How does a small helical protein grip a surface where flexible, positively charged lysines lie among hydrophobic side chains? It has to cover the greasy patches while finding partners for the charges and backbone groups it screens from water. The target here is an archaeal Nudix hydrolase domain-containing protein, and the binder is an 83-residue minibinder. Every structure and binding outcome below comes from computation, with nothing measured.

Target sequence: MIKKIDSDLYKKIVENIPIPCVDVMVFDKNLEKTLLFLRKNHPAKGENFSIGGRLHKGETLIECAQRNLEKETGLKIKKNKFFYVGVINEIFENSMFEGVSTHNLVHYFALKLNCNPFISLDNQHSKFEWFIIHDETLHSYIKEKINKSLEYFKNGKKG

Starting binder: MSLEEIIRILRRILEVLKRIIDFLEAQLEERERNGEANGNQEVTEFLEEMLERAESAYFPTGFLFVRAKRILAAENGEEEDWQ

Co-folded model of the target and the binder:
Amino acid sequence: MIKKIDSDLYKKIVENIPIPCVDVMVFDKNLEKTLLFLRKNHPAKGENFSIGGRLHKGETLIECAQRNLEKETGLKIKKNKFFYVGVINEIFENSMFEGVSTHNLVHYFALKLNCNPFISLDNQHSKFEWFIIHDETLHSYIKEKINKSLEYFKNGKKG
Amino acid sequence: MSLEEIIRILRRILEVLKRIIDFLEAQLEERERNGEANGNQEVTEFLEEMLERAESAYFPTGFLFVRAKRILAAENGEEEDWQ
Repeated sequence: MIKKIDSDLYKKIVENIPIPCVDVMVFDKNLEKTLLFLRKNHPAKGENFSIGGRLHKGETLIECAQRNLEKETGLKIKKNKFFYVGVINEIFENSMFEGVSTHNLVHYFALKLNCNPFISLDNQHSKFEWFIIHDETLHSYIKEKINKSLEYFKNGKKG
Repeated sequence: MSLEEIIRILRRILEVLKRIIDFLEAQLEERERNGEANGNQEVTEFLEEMLERAESAYFPTGFLFVRAKRILAAENGEEEDWQ
């Protein structure tokens, strides 16, 4: 099992190298909405961002995607439902460490549900909300990942 | 009923829904492979409706399960794993 990295060591890692991460872009059945969560910590504090997290040593990209989705949603989704879309550099001037910037190398998968949400999630007690895919107020990195994911679904196996 | 018991119940519900969803997806994939999706559209549409309804329950239940676990962790003074 991967042990927690000591905080002082992790700060040095974040200071000096990009952190490999895996995100999951979740869409409803009609590809009209995507599921995002409000970040309460840096980087991107106050922004609605995709489900994701750091790739652990010894983990494949798809295993990380499954873990991150399960951690945030409680759902166990089969590997063949995740479609690899691509990779993006997400760079922020801040991080969880004072005075330290963020550079995440983010691989992202797309996941399309077989349903549309009929009942709003309780966003007053959870950090998740469905956003329409054309919401111009979303962060540029999120808009890019949405657009690339939609291109994947439109074109099928373009890769 | 304790929060631990509620969490256990939610986990059982999630397990059942996952089994139903996995079964329905397998059936739809098999029908497509065998060409049956084009032969009897009514059965395919029924299976697709069942899948949609099962997933419509799965996601909200998953969020409740995660929320319940986070409430319990906070009551026990546990910090969220940031890694």

At the start, the binder's first helix faces target lysines K76, K78 and K81. Its second helix runs from target N114 past L75 to T73 and F128, and its tail reaches target K4, I5 and Y10. Each variant puts substitutions into the incumbent, the best binder so far, and is compared with it.

What does E55Y/Y58L do in the second helix? Predicted affinity falls. Binder E55 hydrogen-bonds to target N114, including its backbone, whereas tyrosine only rests against C115. Leucine at 58 still touches target L75 but has no hydroxyl to bond with the K76 backbone. The lost hydrogen bonds may explain the drop, and the starting binder stays.

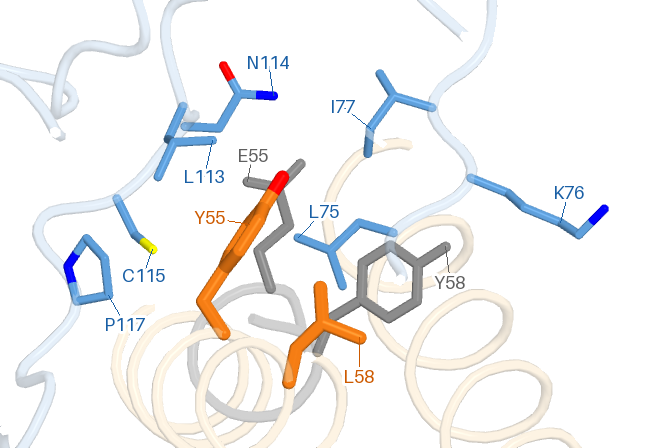
E55Y/Y58L near target L75, K76 and N114, with old side chains gray, new ones orange and target residues blue. Throughout, dashed lines are the polar contacts of just the one model drawn; the description keeps to bonds found in a majority of the models.

How does F63L/I71Q fare, farther along that helix? Computed binding goes up, and this variant becomes the incumbent. Leucine at 63 gives up the phenylalanine's contact with target L35, keeps T73 and F128, and gains a backbone-to-backbone hydrogen bond with T73. Binder position 71 has no lasting target contact before or after. The smaller side chain may let the helix settle differently, though neither substitution is tested alone.

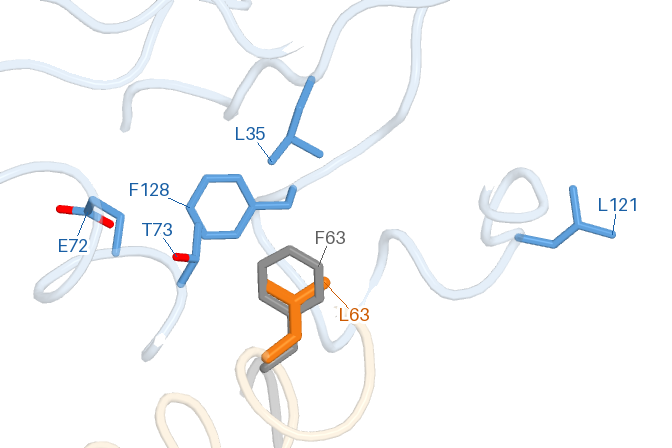
F63L beside target L35, T73 and F128.

What about tyrosines in the first helix and tail, E25Y/Q83Y? The pair is computed to be unfavorable. Binder E25 forms salt bridges with target K78 and K81; tyrosine leans on K81 and hydrogen-bonds to N114 but cannot pair charges. In the tail, Y83 only grazes target Y10 and R54, abandoning the glutamine's hold on K4 and I5.

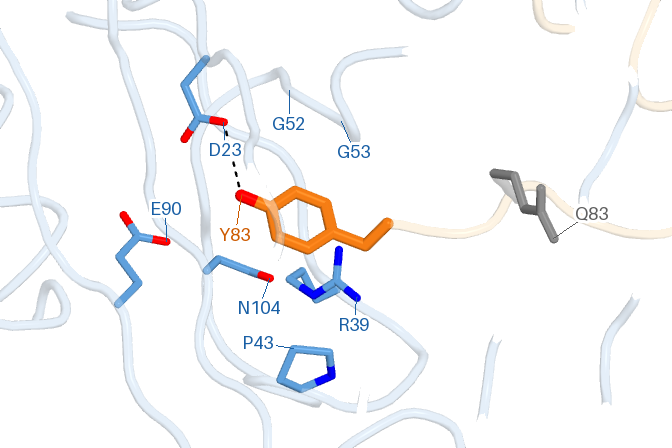
Q83Y, with the old binder laid onto the new pose, and target D23, R39 and E90.

How does K18F/L63M compare? Predicted affinity drops. Phenylalanine at 18 lies against target K78 as well as K76, and methionine at 63 reproduces the leucine's contacts, so the local contacts offer no explanation. Elsewhere, binder E25 loses its salt bridge to target K78, and binder L51 leaves N114.

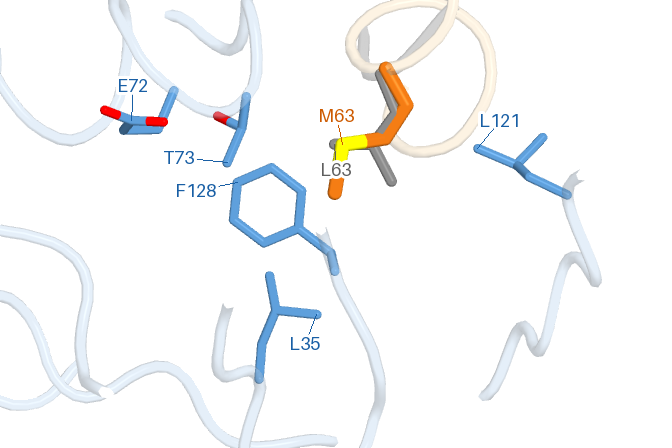
L63M near target L35, T73 and F128.

What happens with Y58R/L63F? Computed binding is about unchanged, so the incumbent stays. Arginine at 58 keeps contact with target L75, presumably through its hydrocarbon stem, but drops the K76 backbone bond. The restored F63 touches target F128 and no longer T73. Neither Y58 nor L63 therefore appears indispensable.

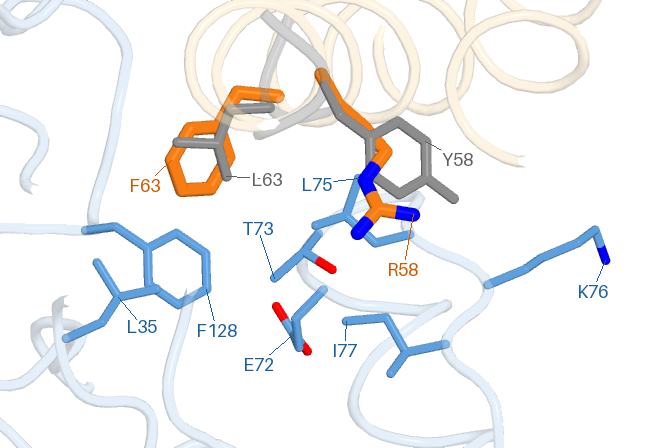
Y58R/L63F with target T73, L75, K76 and F128.

Where does S56E/L64A/Q83N lead? Predicted affinity holds roughly level, and nothing is carried forward. Glutamate at 56 touches target C115 as serine does, and position 64 has no steady partner either way. The shorter N83 lets go of target K4 and I5, while binder W82 picks up I5, which may compensate.

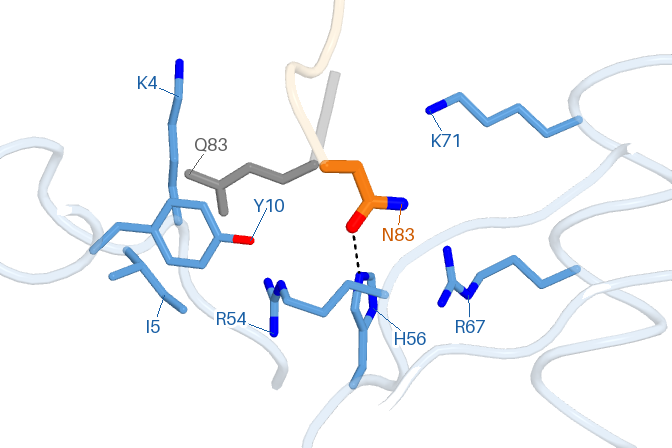
Q83N among target K4, I5, R54 and H56.

What follows from two leucines, E55L/G62L? Computed binding goes down. Leucine at 55 still touches target N114 but loses the glutamate's hydrogen bonds and its contacts with L113 and C115. Where G62 merely brushes the target, leucine presses on T73 and F128. The binder shifts, perhaps to accommodate that bulk, and its E25 parts from target K78 and K81.

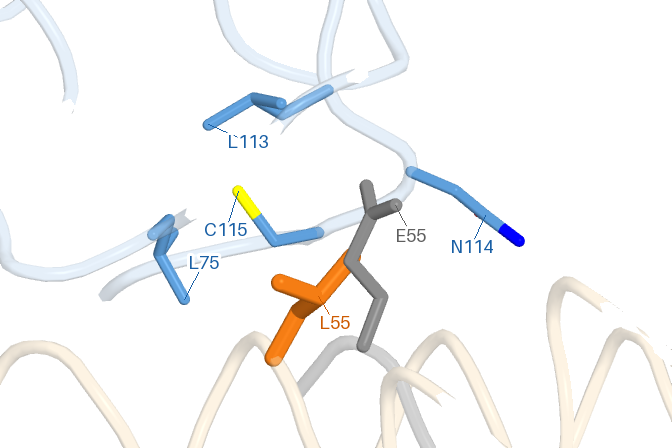
E55L beside target L113, N114 and C115.

How does L51E/Y58F/F65Q turn out? Predicted affinity falls sharply. In the incumbent, L51 rests on target N114, Y58 bonds to the K76 backbone, and F65 skims G74. The variant adds a charge, removes a hydroxyl and makes an aromatic position polar. It has no reliable modelled placement, so contacts cannot show which change matters.

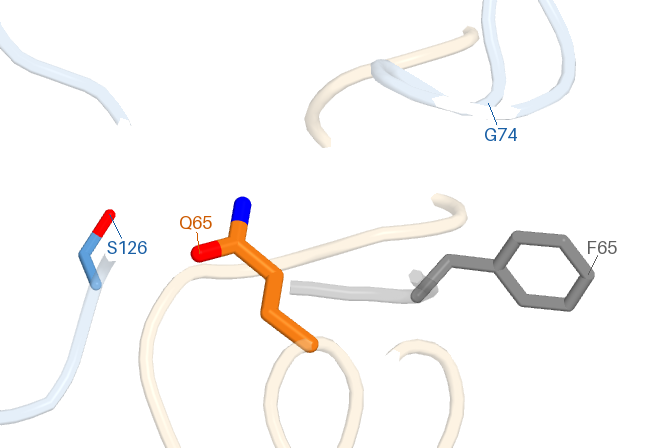
F65Q near target G74 and S126, with the variant laid onto the incumbent's pose.

What is the effect of E55Q/G62M/L63K? The combination is computed to be unfavorable. Q55 keeps the packing on target L113, N114 and C115 and still bonds to backbone there. M62 meets target T73 and F128, while K63 leaves them for a salt bridge with E129. The binder shifts, and its K18 and Y58 lose their links to target K76. Both variants that enlarge G62 move the binder, suggesting limited room there.

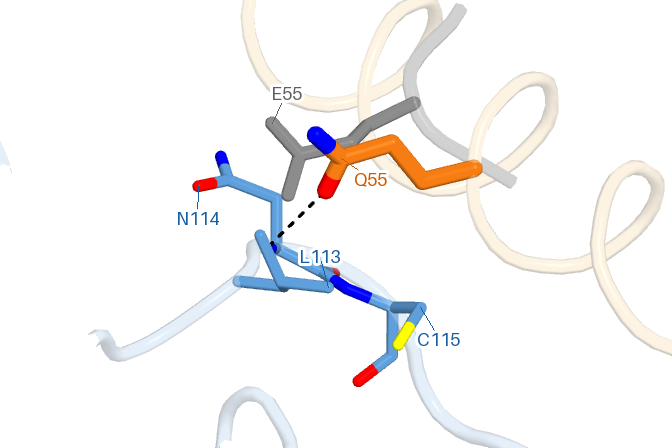
E55Q with target L113, N114 and C115.

What comes of E55L/Y58M/D81E? Computed binding goes down steeply. Leucine and methionine cannot supply the side-chain hydrogen bonds that E55 and Y58 make to target N114 and K76. Glutamate lengthens the tail residue that bonds to target K71. Lost polar anchoring is a plausible cause, but the complex is too uncertain to confirm it.

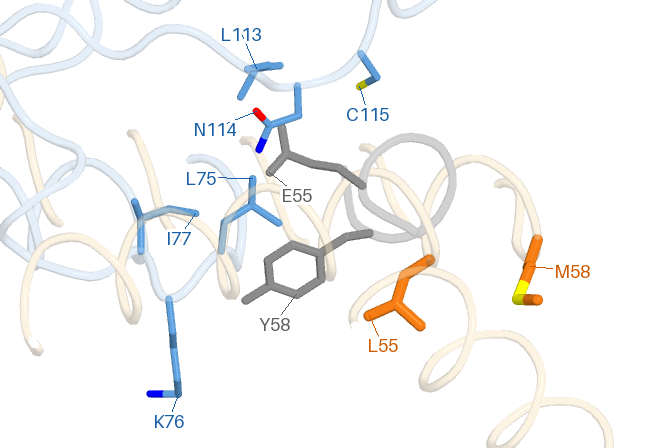
E55L/Y58M laid onto the incumbent's pose, near target L75, K76 and N114.

What if two side chains are shortened, in E55D/Q83N? Predicted affinity is essentially the same, and the incumbent remains. Aspartate at 55 loses target L113 but keeps the charge, the N114 backbone bond and the packing on N114 and C115. N83 again releases target K4 and I5, with little apparent cost.

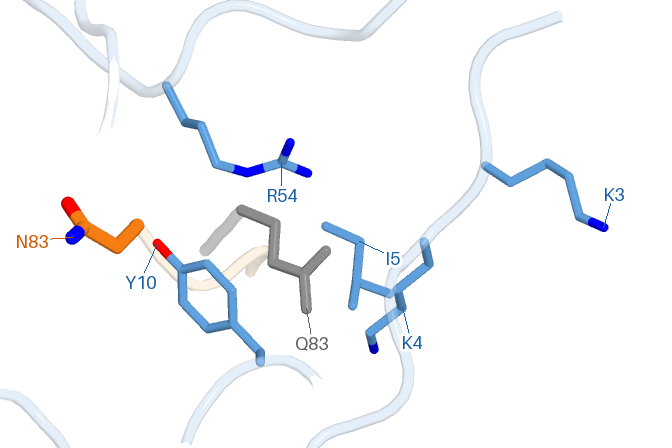
Q83N with target K4, I5, Y10 and R54.

How does E55Q/Y58R/L63I perform? Predicted affinity declines. This time Q55 touches target N114 and C115 without hydrogen bonding. R58 retains only L75, and I63 covers T73 and F128 without the backbone bond. Since Y58R is tolerated alongside L63F, suspicion falls more on the other two substitutions, though their effects are not separated.

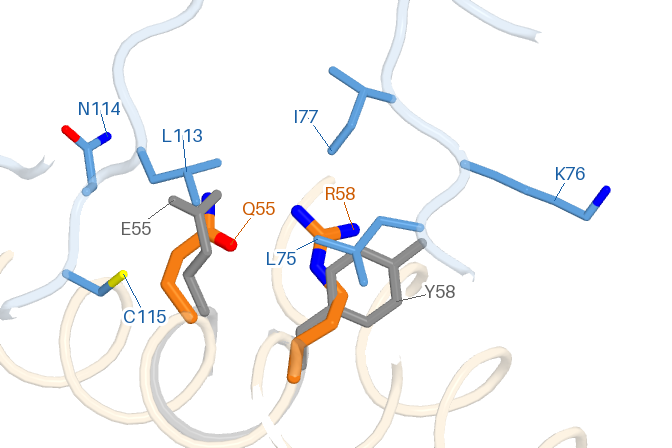
E55Q/Y58R near target L75, K76 and N114.

What does E52Y/D81H/W82A bring? Computed binding decreases. Tyrosine at 52 stays against target C115 but forfeits the salt bridge to K29. In the tail, H81 loses the bond to target K71, and alanine cannot replace the tryptophan's broad contact with Y10 and M96. Binder Q83 also loosens, so the cost could come from helix or tail.

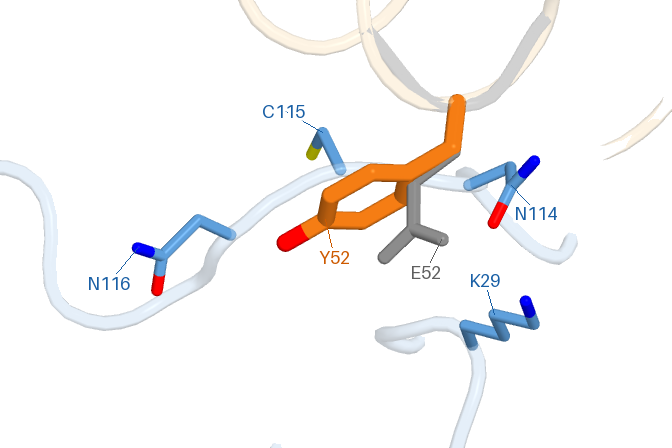
E52Y beside target K29, N114 and C115.

And E52L/E55K? Predicted affinity falls a long way. Leucine removes the charge that pairs with target K29, and lysine replaces the hydrogen-bond acceptor facing N114 with a positively charged donor. Repulsion from this lysine-rich surface is a reasonable guess, although no dependable pose emerges to check it.

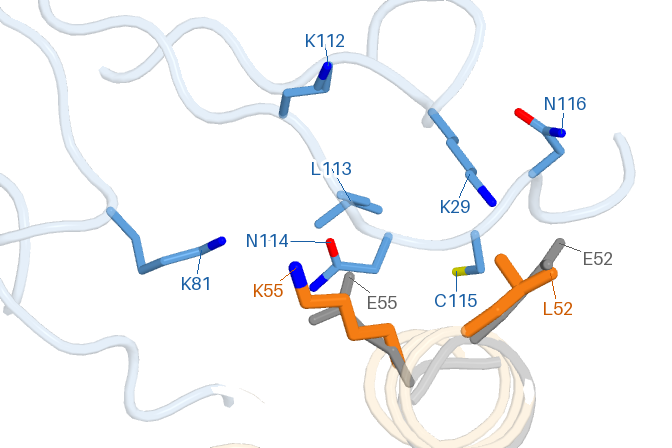
E52L/E55K laid onto the incumbent's pose, with target K29, K112 and N114.

What results from D22Y/L64K/R67E? Predicted affinity rises, and all three substitutions enter the new incumbent. D22 hardly reaches target K78, but tyrosine lies against K76 and K78 and hydrogen-bonds to the K76 backbone. Its ring suits the lysines' hydrocarbon stems, while its hydroxyl satisfies a polar group. Binder E29 also gains a bond to target N80. Position 64 still lacks a steady contact, and E67 loses the arginine's salt bridge to target D122. The contacts point to Y22 without isolating it.

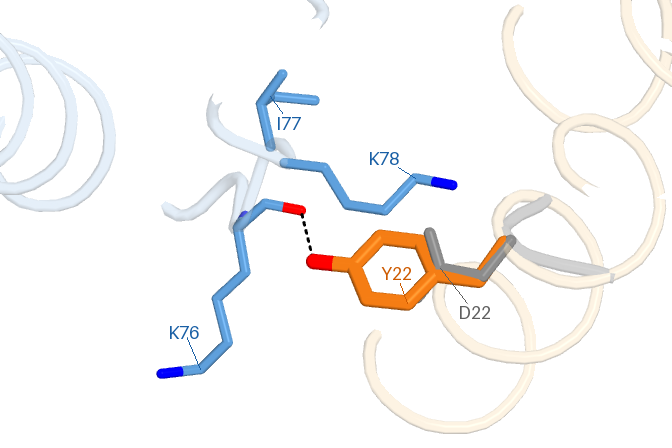
D22Y beside target K76, I77 and K78.

What does Y22D/Q83N do to this incumbent? The pair is computed to be unfavorable. D22 forms a salt bridge with target K78 but surrenders the tyrosine's packing and backbone bond. N83 keeps most of the glutamine's contacts, losing target Y10 and adding a bond to H56. Because Q83N appears in two earlier neutral variants, losing Y22 is the likelier cause.

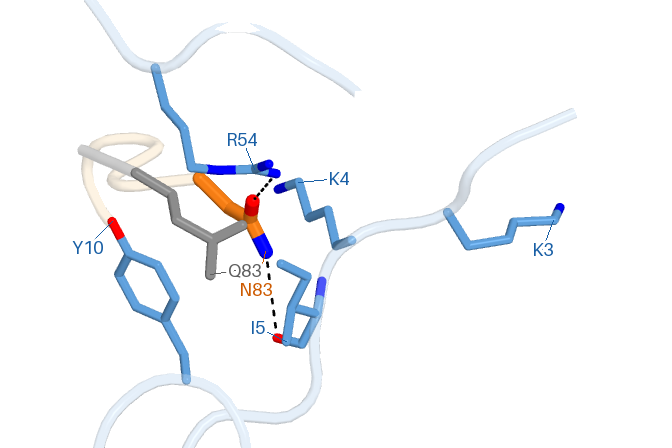
Q83N near target K4, I5, Y10 and R54.

The best design overall carries D22Y/F63L/L64K/R67E/I71Q. Its predicted binding is far better than the starting binder's, and its interface is modelled with confidence.

Final binder: MSLEEIIRILRRILEVLKRIIYFLEAQLEERERNGEANGNQEVTEFLEEMLERAESAYFPTGLKFVEAKRQLAAENGEEEDWQ

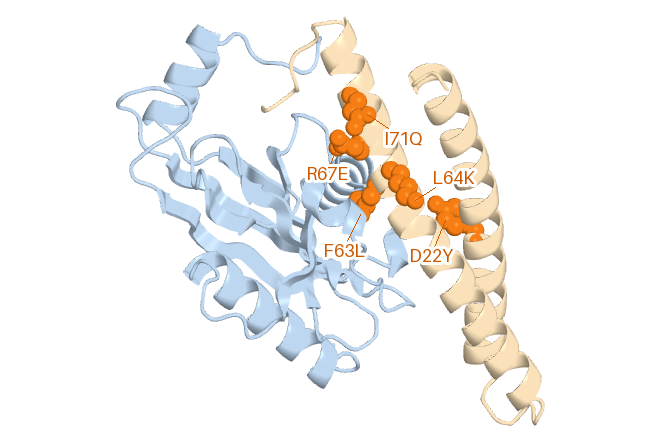
The whole final complex, with the target pale blue, the binder pale orange and side chains that differ from the start as orange spheres.

So what does this target want? Along the first helix, the predictions favor tyrosine at binder position 22 against target K76 and K78, followed by glutamates at 25 and 29 facing K78, N80 and K81. In the second helix they favor acids at 52, for target K29, and at 55, for the N114 backbone. Aspartate is tolerated at 55, but every variant that removes that charge has lower predicted affinity.

The hydrophobic center is carried by binder Y58, F59, L63 and V66, covering target L35, T73, L75, L113, F128 and W130. Tyrosine at 58 adds a backbone bond, though arginine with F63 does about as well. Beyond the center, binder R70 and D81 pair with target E72 and K71, and W82 covers M96. Position 83 accepts glutamine and, in some settings, asparagine.

The predictions argue against bulk at binder position 62, against replacing the acids that face lysines, and against stripping several hydrogen-bonding side chains at once. Since every variant combines substitutions, these preferences remain inferences about individual positions.